User: How does this starting minibinder, 84 residues long, sit on its target, the protein component of ribonuclease P from Clostridia?

Target: MKRFPSVKKNSEFQVIYRNGTSYANRLLVMYVMKTGEDENRIGISVSKKVGNSVVRHHITRLLREIFRLNNNRIKTGLNIILVARGAARQSDYKHLEGAYLHLCGLHHILKESK

Starting design: EPKFPKHTVELLAEYVEASENPEFLRVYEELKTASGERAIELAERLLEILVEEDEDMAIMVMGLAPSGEEVLEFFRAVIEEVEQ

Here is the predicted structure of the unmutated complex.
Amino acid sequence: MKRFPSVKKNSEFQVIYRNGTSYANRLLVMYVMKTGEDENRIGISVSKKVGNSVVRHHITRLLREIFRLNNNRIKTGLNIILVARGAARQSDYKHLEGAYLHLCGLHHILKESK
Amino acid sequence: EPKFPKHTVELLAEYVEASENPEFLRVYEELKTASGERAIELAERLLEILVEEDEDMAIMVMGLAPSGEEVLEFFRAVIEEVEQ
């Protein structure tokens, strides 16, 4: 029975979409909401129009890995949604990571380096 | 301040342009010329179809447009984006 989304998962995403700030580039849209908590959380949306389930799962895994490997460079206390655009279908890890970091820069969520 | 972010409208516009669902497209076309309560009903029907076809996209719409009037406004913004 998948006529309606789960209330818990649904409501968390909806709050971020409603209250967060967004920026986009050709590959991704990023929504960011500050929470005041200690950890960062990631939600990933890949439209069925990007590709079949194999393609969508592949892109989702790439984006989760990109988030995980760069999380120590990101400020804490953030709820982040990444939405993959149609162009992401033909992209790879390197270009998706570049798009991710570009949006982190626009959102001003990269940690300052020493 | 725009009610709906441009790139969020663009995401749904991409869905519409790629849709091959006859029911979605029929309702979408009728919405272009509808007004009043009928327009709200058609917009809510589009959201119902979206829930079945692309739950993630539907969650985005419901987050930005919690009322029938706002769903209508969102889809009207999408119609304008597609038509430009």
């Amino acid at each position: 029975m998948k006529r309606f989304p789960s209330v818990k998962k649904n409501s968390e995403f909806q709050v971020i979409y409603r209250n967060g700030t967004s920026y986009a580039n050709r590959l991704l849209v990023m929504y960011v909401m500050k929470t005041g908590e200690d950890e960062n959380r990631i939600g990933i949306s890949v439209s069925k129009k990007v590709g079949n389930s194999v393609v969508r799962h592949h892109i989702t895994r790439l984006l989760r890995e990109i988030f995980r490997l760069n999380n120590n460079r990101i400020k804490t206390g953030l709820n982040i949604i990444l939405v993959a655009r149609g162009a992401a279908r033909q992209s790879d890890y390197k270009h998706l990571e570049g798009a991710y970091l570009h949006l982190c820069g626009l959102h001003h969520i990269l940690k300052e380096s020493k | 301040e725009p009610k709906f972010p441009k790139h969020t409208v663009e995401l749904l516009a991409e869905y519409v342009e790629a849709s091959e669902n006859p029911e979605f497209l029929r309702v979408y076309e009728e919405l272009k010329t509808a007004s009043g309560e009928r327009a709200i009903e058609l917009a809510e029907r589009l959201l119902e179809i979206l829930v079945e076809e692309d739950e993630d996209m539907a969650i985005m719409v419901m987050g930005l447009a919690p009322s029938g009037e706002e769903v209508l406004e969102f889809f009207r913004a999408v119609i304008e984006e597609v038509e430009q």

Reply: It mainly uses two helices. On helix 1, His7, Thr8 and Leu11 lie against the target's strands, while Glu10 and Glu14 form salt bridges with target Arg85. Helix 4 gathers Ile59, Met60 and Leu64 around target Tyr17, and the preceding loop's Asp54 hydrogen-bonds to target Ser47 and Lys48. All structures and effects on binding here are computed predictions, not measurements. Each step mutates the baseline, the best binder so far.

User: Do glutamate in place of Asp56 and alanine in place of Gly63 make a better binder?

Reply: No, a worse one is predicted. Asp56 rests against target Ser45, whereas Glu56 hydrogen-bonds to it and to the target's Val46 backbone. Ala63 adds contact with target Gln14. However, binder His7 loses its bond to target Ser22, and binder Leu64 leaves target Tyr17, which may outweigh the gains.

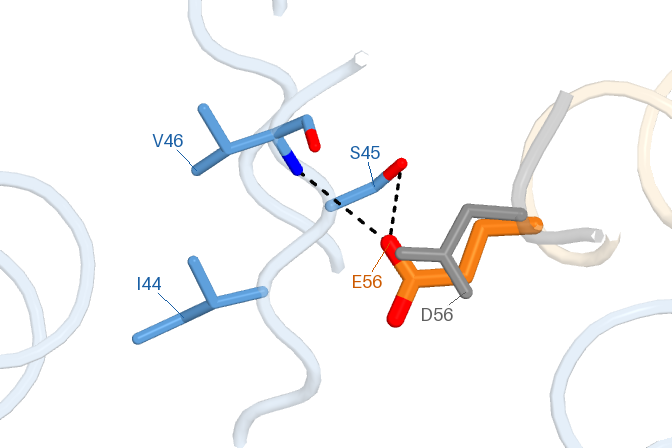
Glutamate (orange) in place of Asp56 (gray), with target Ile44, Ser45 and Val46 (blue). In every panel, a dashed line is a polar contact in that particular model; the description keeps to bonds found in a majority of the models.

User: Weaker or stronger: phenylalanine in place of Thr8 and serine in place of Met60?

Reply: Far weaker in the prediction, with no reliable placement on the target. Phenylalanine cannot make threonine's hydrogen bond to target Tyr31, and serine offers much less surface than methionine to target Tyr17. Either could be responsible.

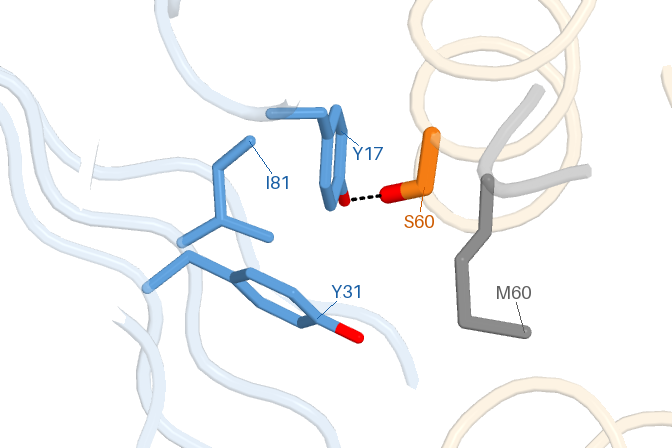
Serine in place of Met60, with target Tyr17, Tyr31 and Ile81.

User: Does the binder attach better with methionine in place of Glu20, lysine in place of Asp54 and methionine in place of Leu64?

Reply: No, it is expected to attach less well. Lys54 bonds to the target's Val46 backbone but gives up aspartate's bonds to target Ser47 and Lys48, and its positive charge probably suits this basic patch poorly. Met20 loses a glancing contact with target Lys49, while Met64 still meets target Tyr17.

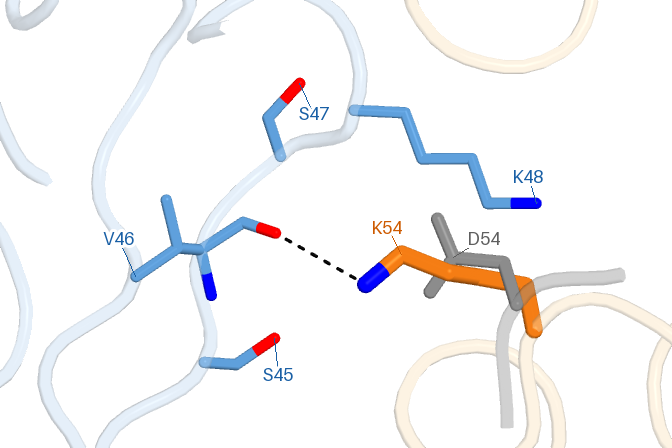
Lysine in place of Asp54, with target Val46, Ser47 and Lys48.

User: Do leucine in place of His7 and tryptophan in place of Ala18 improve the binder?

Reply: No, the prediction is far worse and yields no trustworthy complex. Leucine cannot reproduce histidine's hydrogen bond to target Ser22, and tryptophan may be too bulky where alanine meets target Lys49.

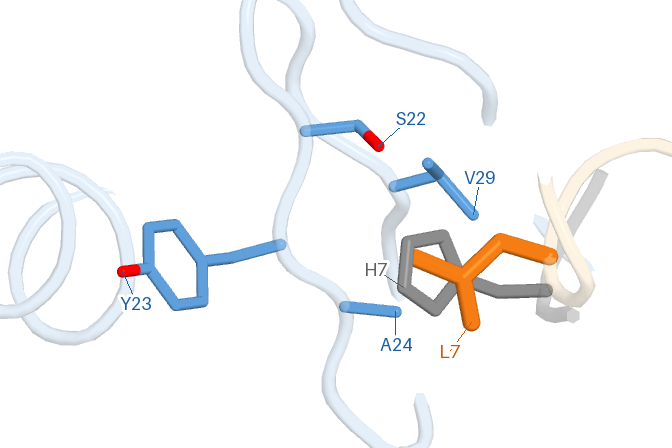
Leucine in place of His7, with target Ser22, Tyr23, Ala24 and Val29.

User: Weaker or stronger: tyrosine in place of Thr8 and threonine in place of Asp54?

Reply: Much weaker, as modelled, and the binder's position becomes uncertain. Tyrosine's hydroxyl may reach too far to keep the bond to target Tyr31, while Thr54 removes the negative charge beside target Ser47 and Lys48.

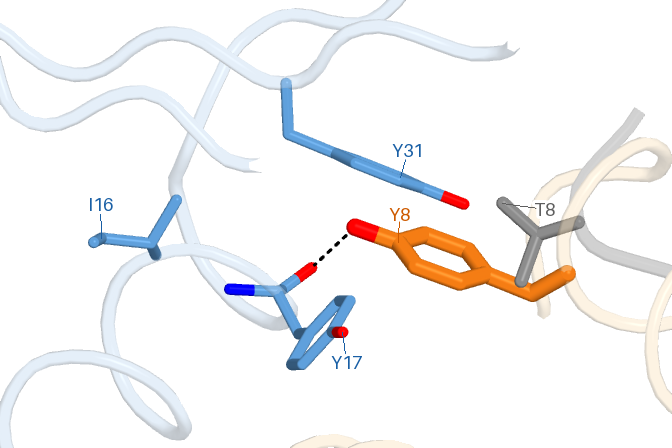
Tyrosine in place of Thr8, with target Ile16, Tyr17 and Tyr31.

User: With alanine in place of Leu11 and glycine in place of Asp54, does it attach better than before?

Reply: No, predicted attachment is far poorer. Leu11 covers target Val29 and Val83, a hydrophobic patch that alanine no longer reaches. Gly54 only grazes target Lys48, without aspartate's hydrogen bonds. Two separate footholds seem to go at once.

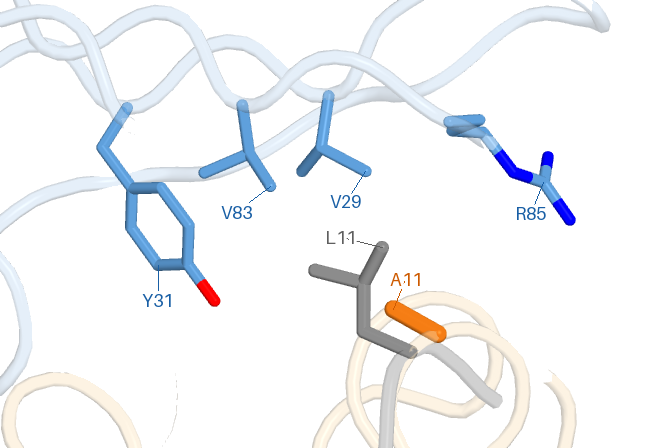
Alanine in place of Leu11, with target Val29 and Val83.

User: Do valine in place of Glu55 and methionine in place of Ile59 make a better binder?

Reply: No, it is predicted to be about the same, so neither is kept. Both positions lose contact with target Pro5. Met59 keeps target Asn10 and Phe13 and trades Tyr17 for Gln14, suggesting some tolerance along this target helix.

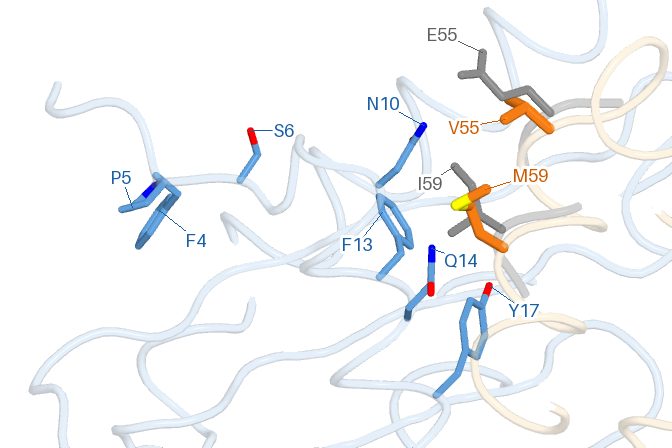
Methionine in place of Ile59 and valine in place of Glu55, with target Pro5, Asn10 and Phe13.

User: Weaker or stronger: methionine in place of His7 and tryptophan in place of Pro66?

Reply: Weaker, by prediction. Met7 retains target Ala24 and Val29 but loses Tyr23 and the hydrogen bond to Ser22. Trp66 leans on target Arg18, which proline only brushes, yet binder Leu64 leaves target Tyr17. The added packing apparently fails to compensate.

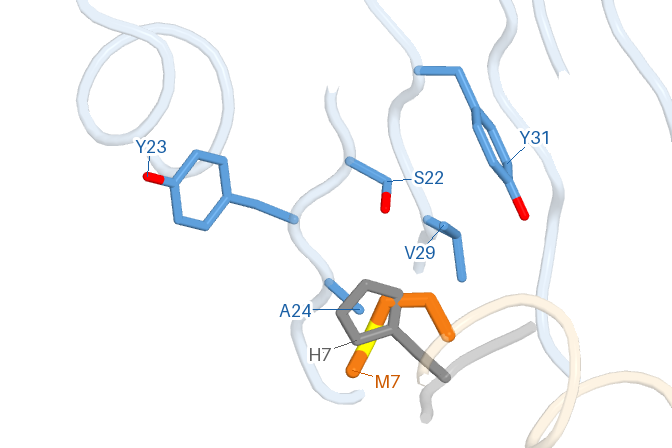
Methionine in place of His7, with target Ser22, Tyr23, Ala24 and Val29.

User: Does it attach better with aspartate in place of Glu52 and leucine in place of Ile59?

Reply: No, it is modelled as attaching less well. Asp52 loses a faint contact with target Lys48, and Leu59 exchanges target Pro5 and Tyr17 for Gln14. Methionine makes the same exchange in a neutral step, so these contacts do not explain the decline.

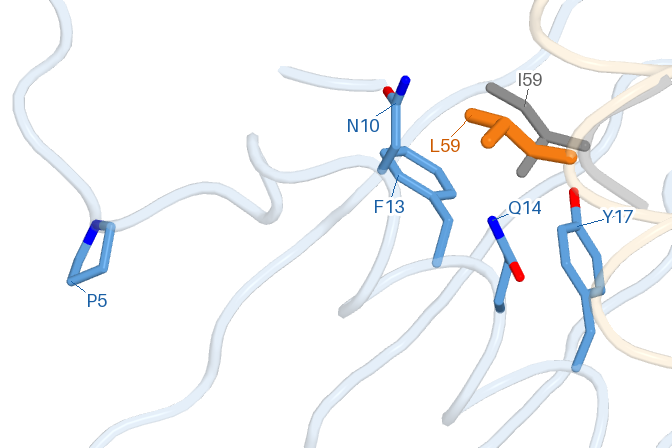
Leucine in place of Ile59, with target Pro5, Gln14 and Tyr17.

User: Do glutamate in place of Asp56 and phenylalanine in place of Met60 improve the binder?

Reply: Yes, they are predicted to, and this becomes the baseline. Phe60 keeps methionine's contact with target Tyr17 and adds Tyr31, plausibly because its ring fits well against both tyrosines. Glu56 hydrogen-bonds to target Ser45 and touches Val46. Since Glu56 also appears in a losing pair, phenylalanine is a tempting explanation, but neither mutation is tested alone.

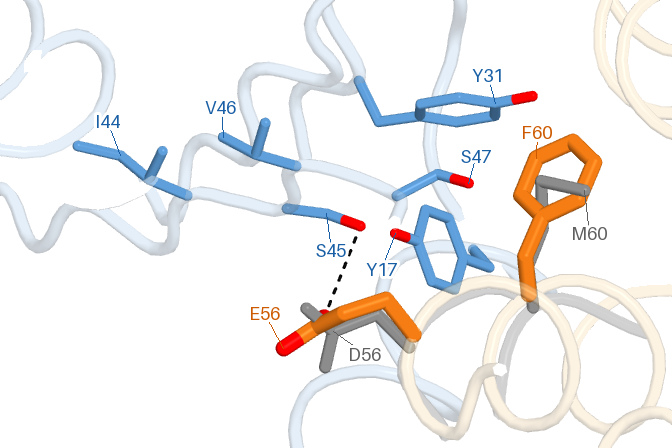
Glutamate in place of Asp56 and phenylalanine in place of Met60, with target Tyr17, Tyr31 and Ser45.

User: Weaker or stronger: lysine in place of Pro5 and aspartate in place of Glu56?

Reply: Stronger in the prediction, and both carry forward. Pro5 hardly reaches target Ser22, whereas Lys5 hydrogen-bonds to its backbone. The restored Asp56 rests on target Ser45 and bonds to the target's Val46 backbone instead. These backbone bonds may secure two separate parts of the interface.

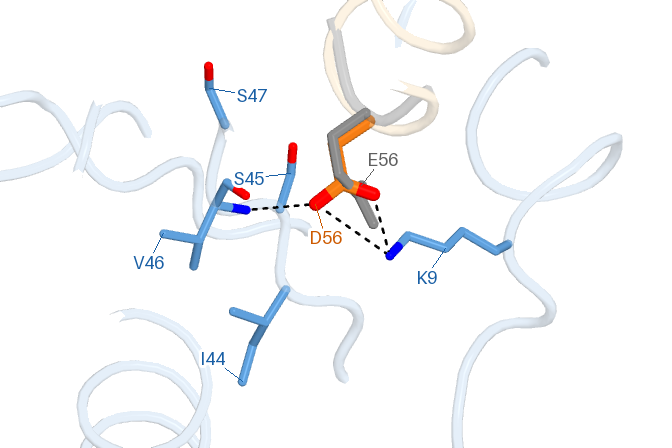
Aspartate in place of Glu56, with target Ser45 and Val46.

User: With glutamate in place of Tyr15 and tyrosine in place of Met57, does it attach better?

Reply: No, computed attachment is far worse, with no dependable arrangement. Glutamate could complement target Lys49 in charge, but it removes the ring lying against that residue. Tyrosine may also crowd the spot where Met57 skims target Ser47.

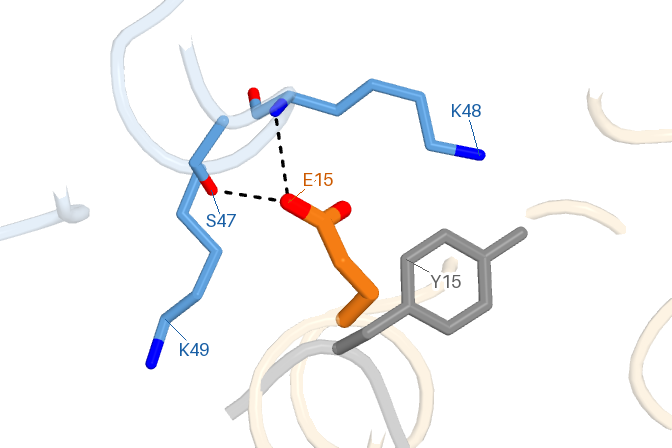
Glutamate in place of Tyr15, with target Ser47, Lys48 and Lys49.

User: Do lysine in place of Glu17, valine in place of Ile59 and glutamate in place of Pro66 make a better binder?

Reply: No, a far worse one is expected. Glu66 turns proline's contact with target Arg18 into a salt bridge, but Val59 keeps target Asn10 while losing Phe13. Binder Lys5 and Leu64 also lose their links to target Ser22 and Tyr17. Binder position 17 has no stable target contact either way, though added positive charge may be unwelcome near so basic a protein.

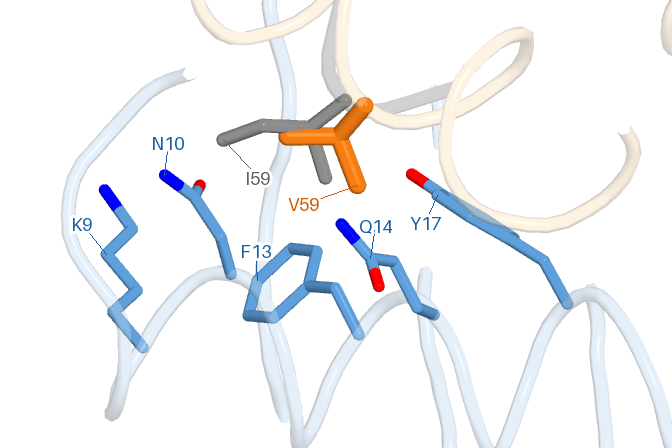
Valine in place of Ile59, with target Asn10 and Phe13.

User: Weaker or stronger: glutamate in place of Ser19, valine in place of Ile59 and serine in place of Gly68?

Reply: Stronger, as modelled, and all three join the baseline. Where serine scarcely meets target Lys49, Glu19 lies against it and forms a salt bridge. Val59 here keeps both target Asn10 and Phe13, and position 68 stays off the interface. Target Ser47 gains contact with binder Tyr15 but loses its bond to binder Asp54. The charge pairing plausibly helps, though its effect is not isolated.

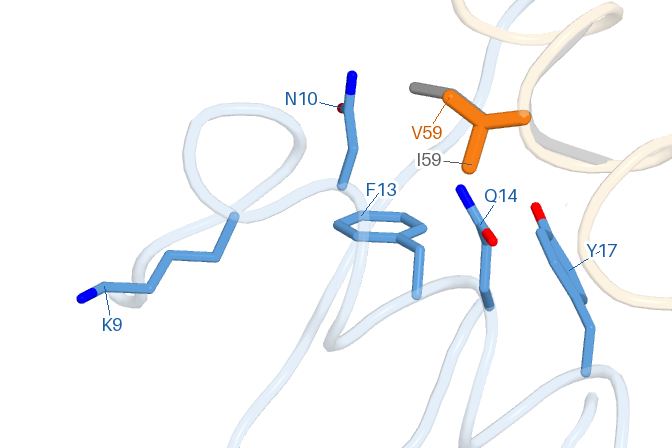
Valine in place of Ile59, with target Asn10, Phe13 and Tyr17.

User: Does it attach better with asparagine in place of Asp56 and lysine in place of Leu64?

Reply: No, it is predicted to attach far less well, and the binder shifts. Position 56 moves from target Ser45 and Val46 to Gly43, Ile44 and Ile81. Lys64 leaves target Tyr17 for Ser22 and Tyr31. New salt bridges form with target Lys48 and Lys49, but apparently cannot offset the contacts lost by binder Thr8 and Tyr15.

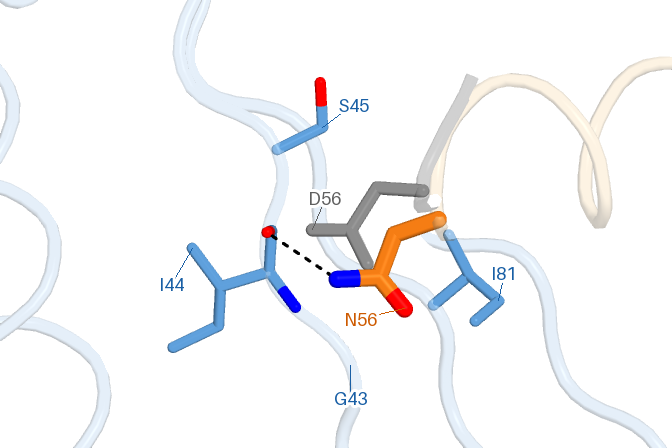
Asparagine in place of Asp56, with target Gly43, Ile44 and Ile81, and the old binder overlaid on the new pose.

User: Do leucine in place of Asp54 and glutamine in place of Gly63 improve the binder?

Reply: No, it is computed to be far worse, and no convincing complex emerges. Leucine removes the charge beside target Lys48. Glutamine may lack room where glycine's backbone hydrogen-bonds to target Arg18.

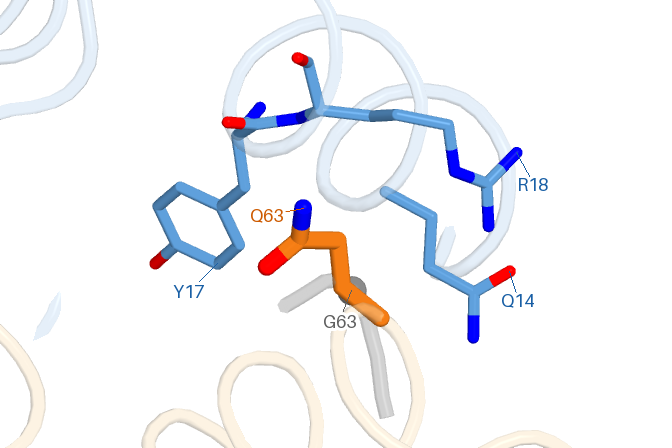
Glutamine in place of Gly63, with target Gln14, Tyr17 and Arg18.

User: Weaker or stronger: asparagine in place of Glu14 and histidine in place of Glu19?

Reply: Much weaker in the prediction, with the binder displaced. The glutamates' salt bridges to target Arg85 and Lys49 vanish. Asn14 touches target Val46 instead, and His19 finds no lasting partner, suggesting that those charges help hold the binder in position.

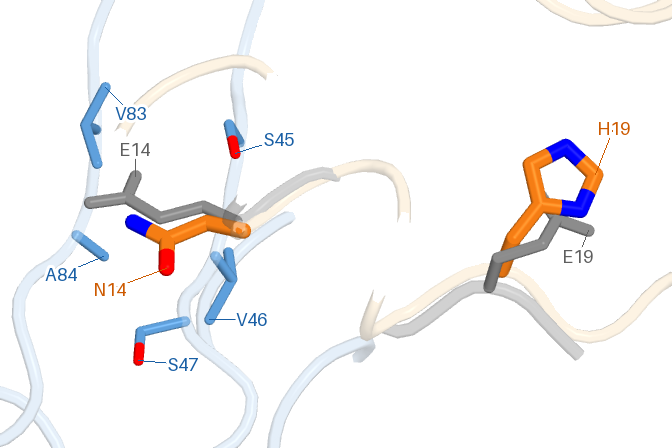
Asparagine in place of Glu14 and histidine in place of Glu19, with target Val46 and Ser47, and the old binder overlaid on the new pose.

User: With tyrosine in place of Phe60 and glutamine in place of Leu64, does it attach better?

Reply: No, poorer attachment is predicted. Tyr60 still contacts both target tyrosines, and both new residues hydrogen-bond to target Tyr31. But position 64 leaves target Tyr17, binder Leu11 loses target Val29, and binder Asp56 loses target Ser45 and Val46. Nonpolar packing may suit this patch better.

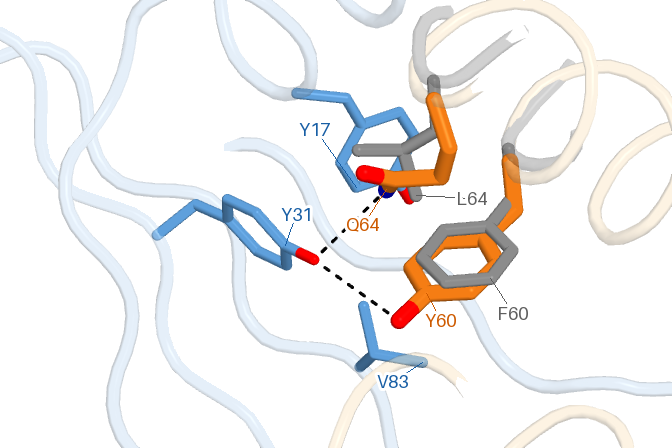
Tyrosine in place of Phe60 and glutamine in place of Leu64, with target Tyr17, Tyr31 and Val83.

User: Which design comes out best overall?

Reply: The baseline carrying Lys5, Glu19, Val59, Phe60 and Ser68, with Asp56 restored. It is predicted to bind far better than the start, through a confidently modelled interface.

Final design: EPKFKKHTVELLAEYVEAEENPEFLRVYEELKTASGERAIELAERLLEILVEEDEDMAVFVMGLAPSSEEVLEFFRAVIEEVEQ

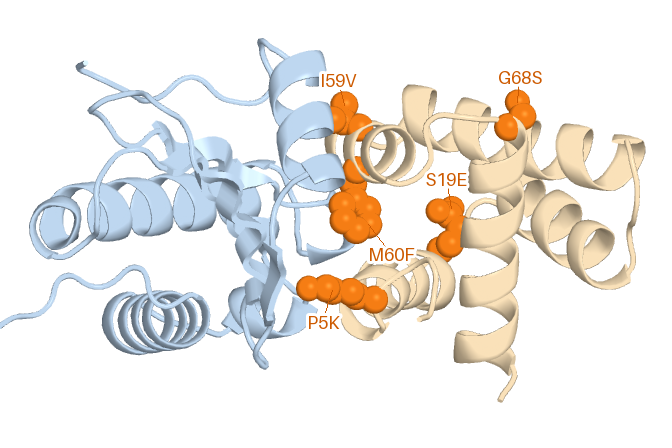
The final complex, with the target pale blue, the binder pale orange and side chains that differ from the start as orange spheres.

User: What does this target want from a binder?

Reply: The predictions favor a nonpolar center: Leu11 on target Val29 and Val83, aromatic Phe60 against target Tyr17 and Tyr31, Leu64 on target Tyr17, and an aliphatic residue such as Val59 by target Phe13.

Around it, they favor acidic side chains: Glu10 and Glu14 for target Arg85, Glu19 for target Lys49, and Asp54 and Asp56 along target Ser45 to Lys48. They also favor hydrogen bonds from Lys5 and His7 to target Ser22 and from Thr8 to target Tyr31, with Tyr15's ring against target Lys49.

Because the mutations come in groups, the cautions are inferences. The predictions discourage replacing binder His7 or Asp54, enlarging Thr8 or Gly63, shrinking Leu11, and putting polar side chains at 60 or 64. They favor a new hydrogen bond or salt bridge mainly when the established contacts largely survive.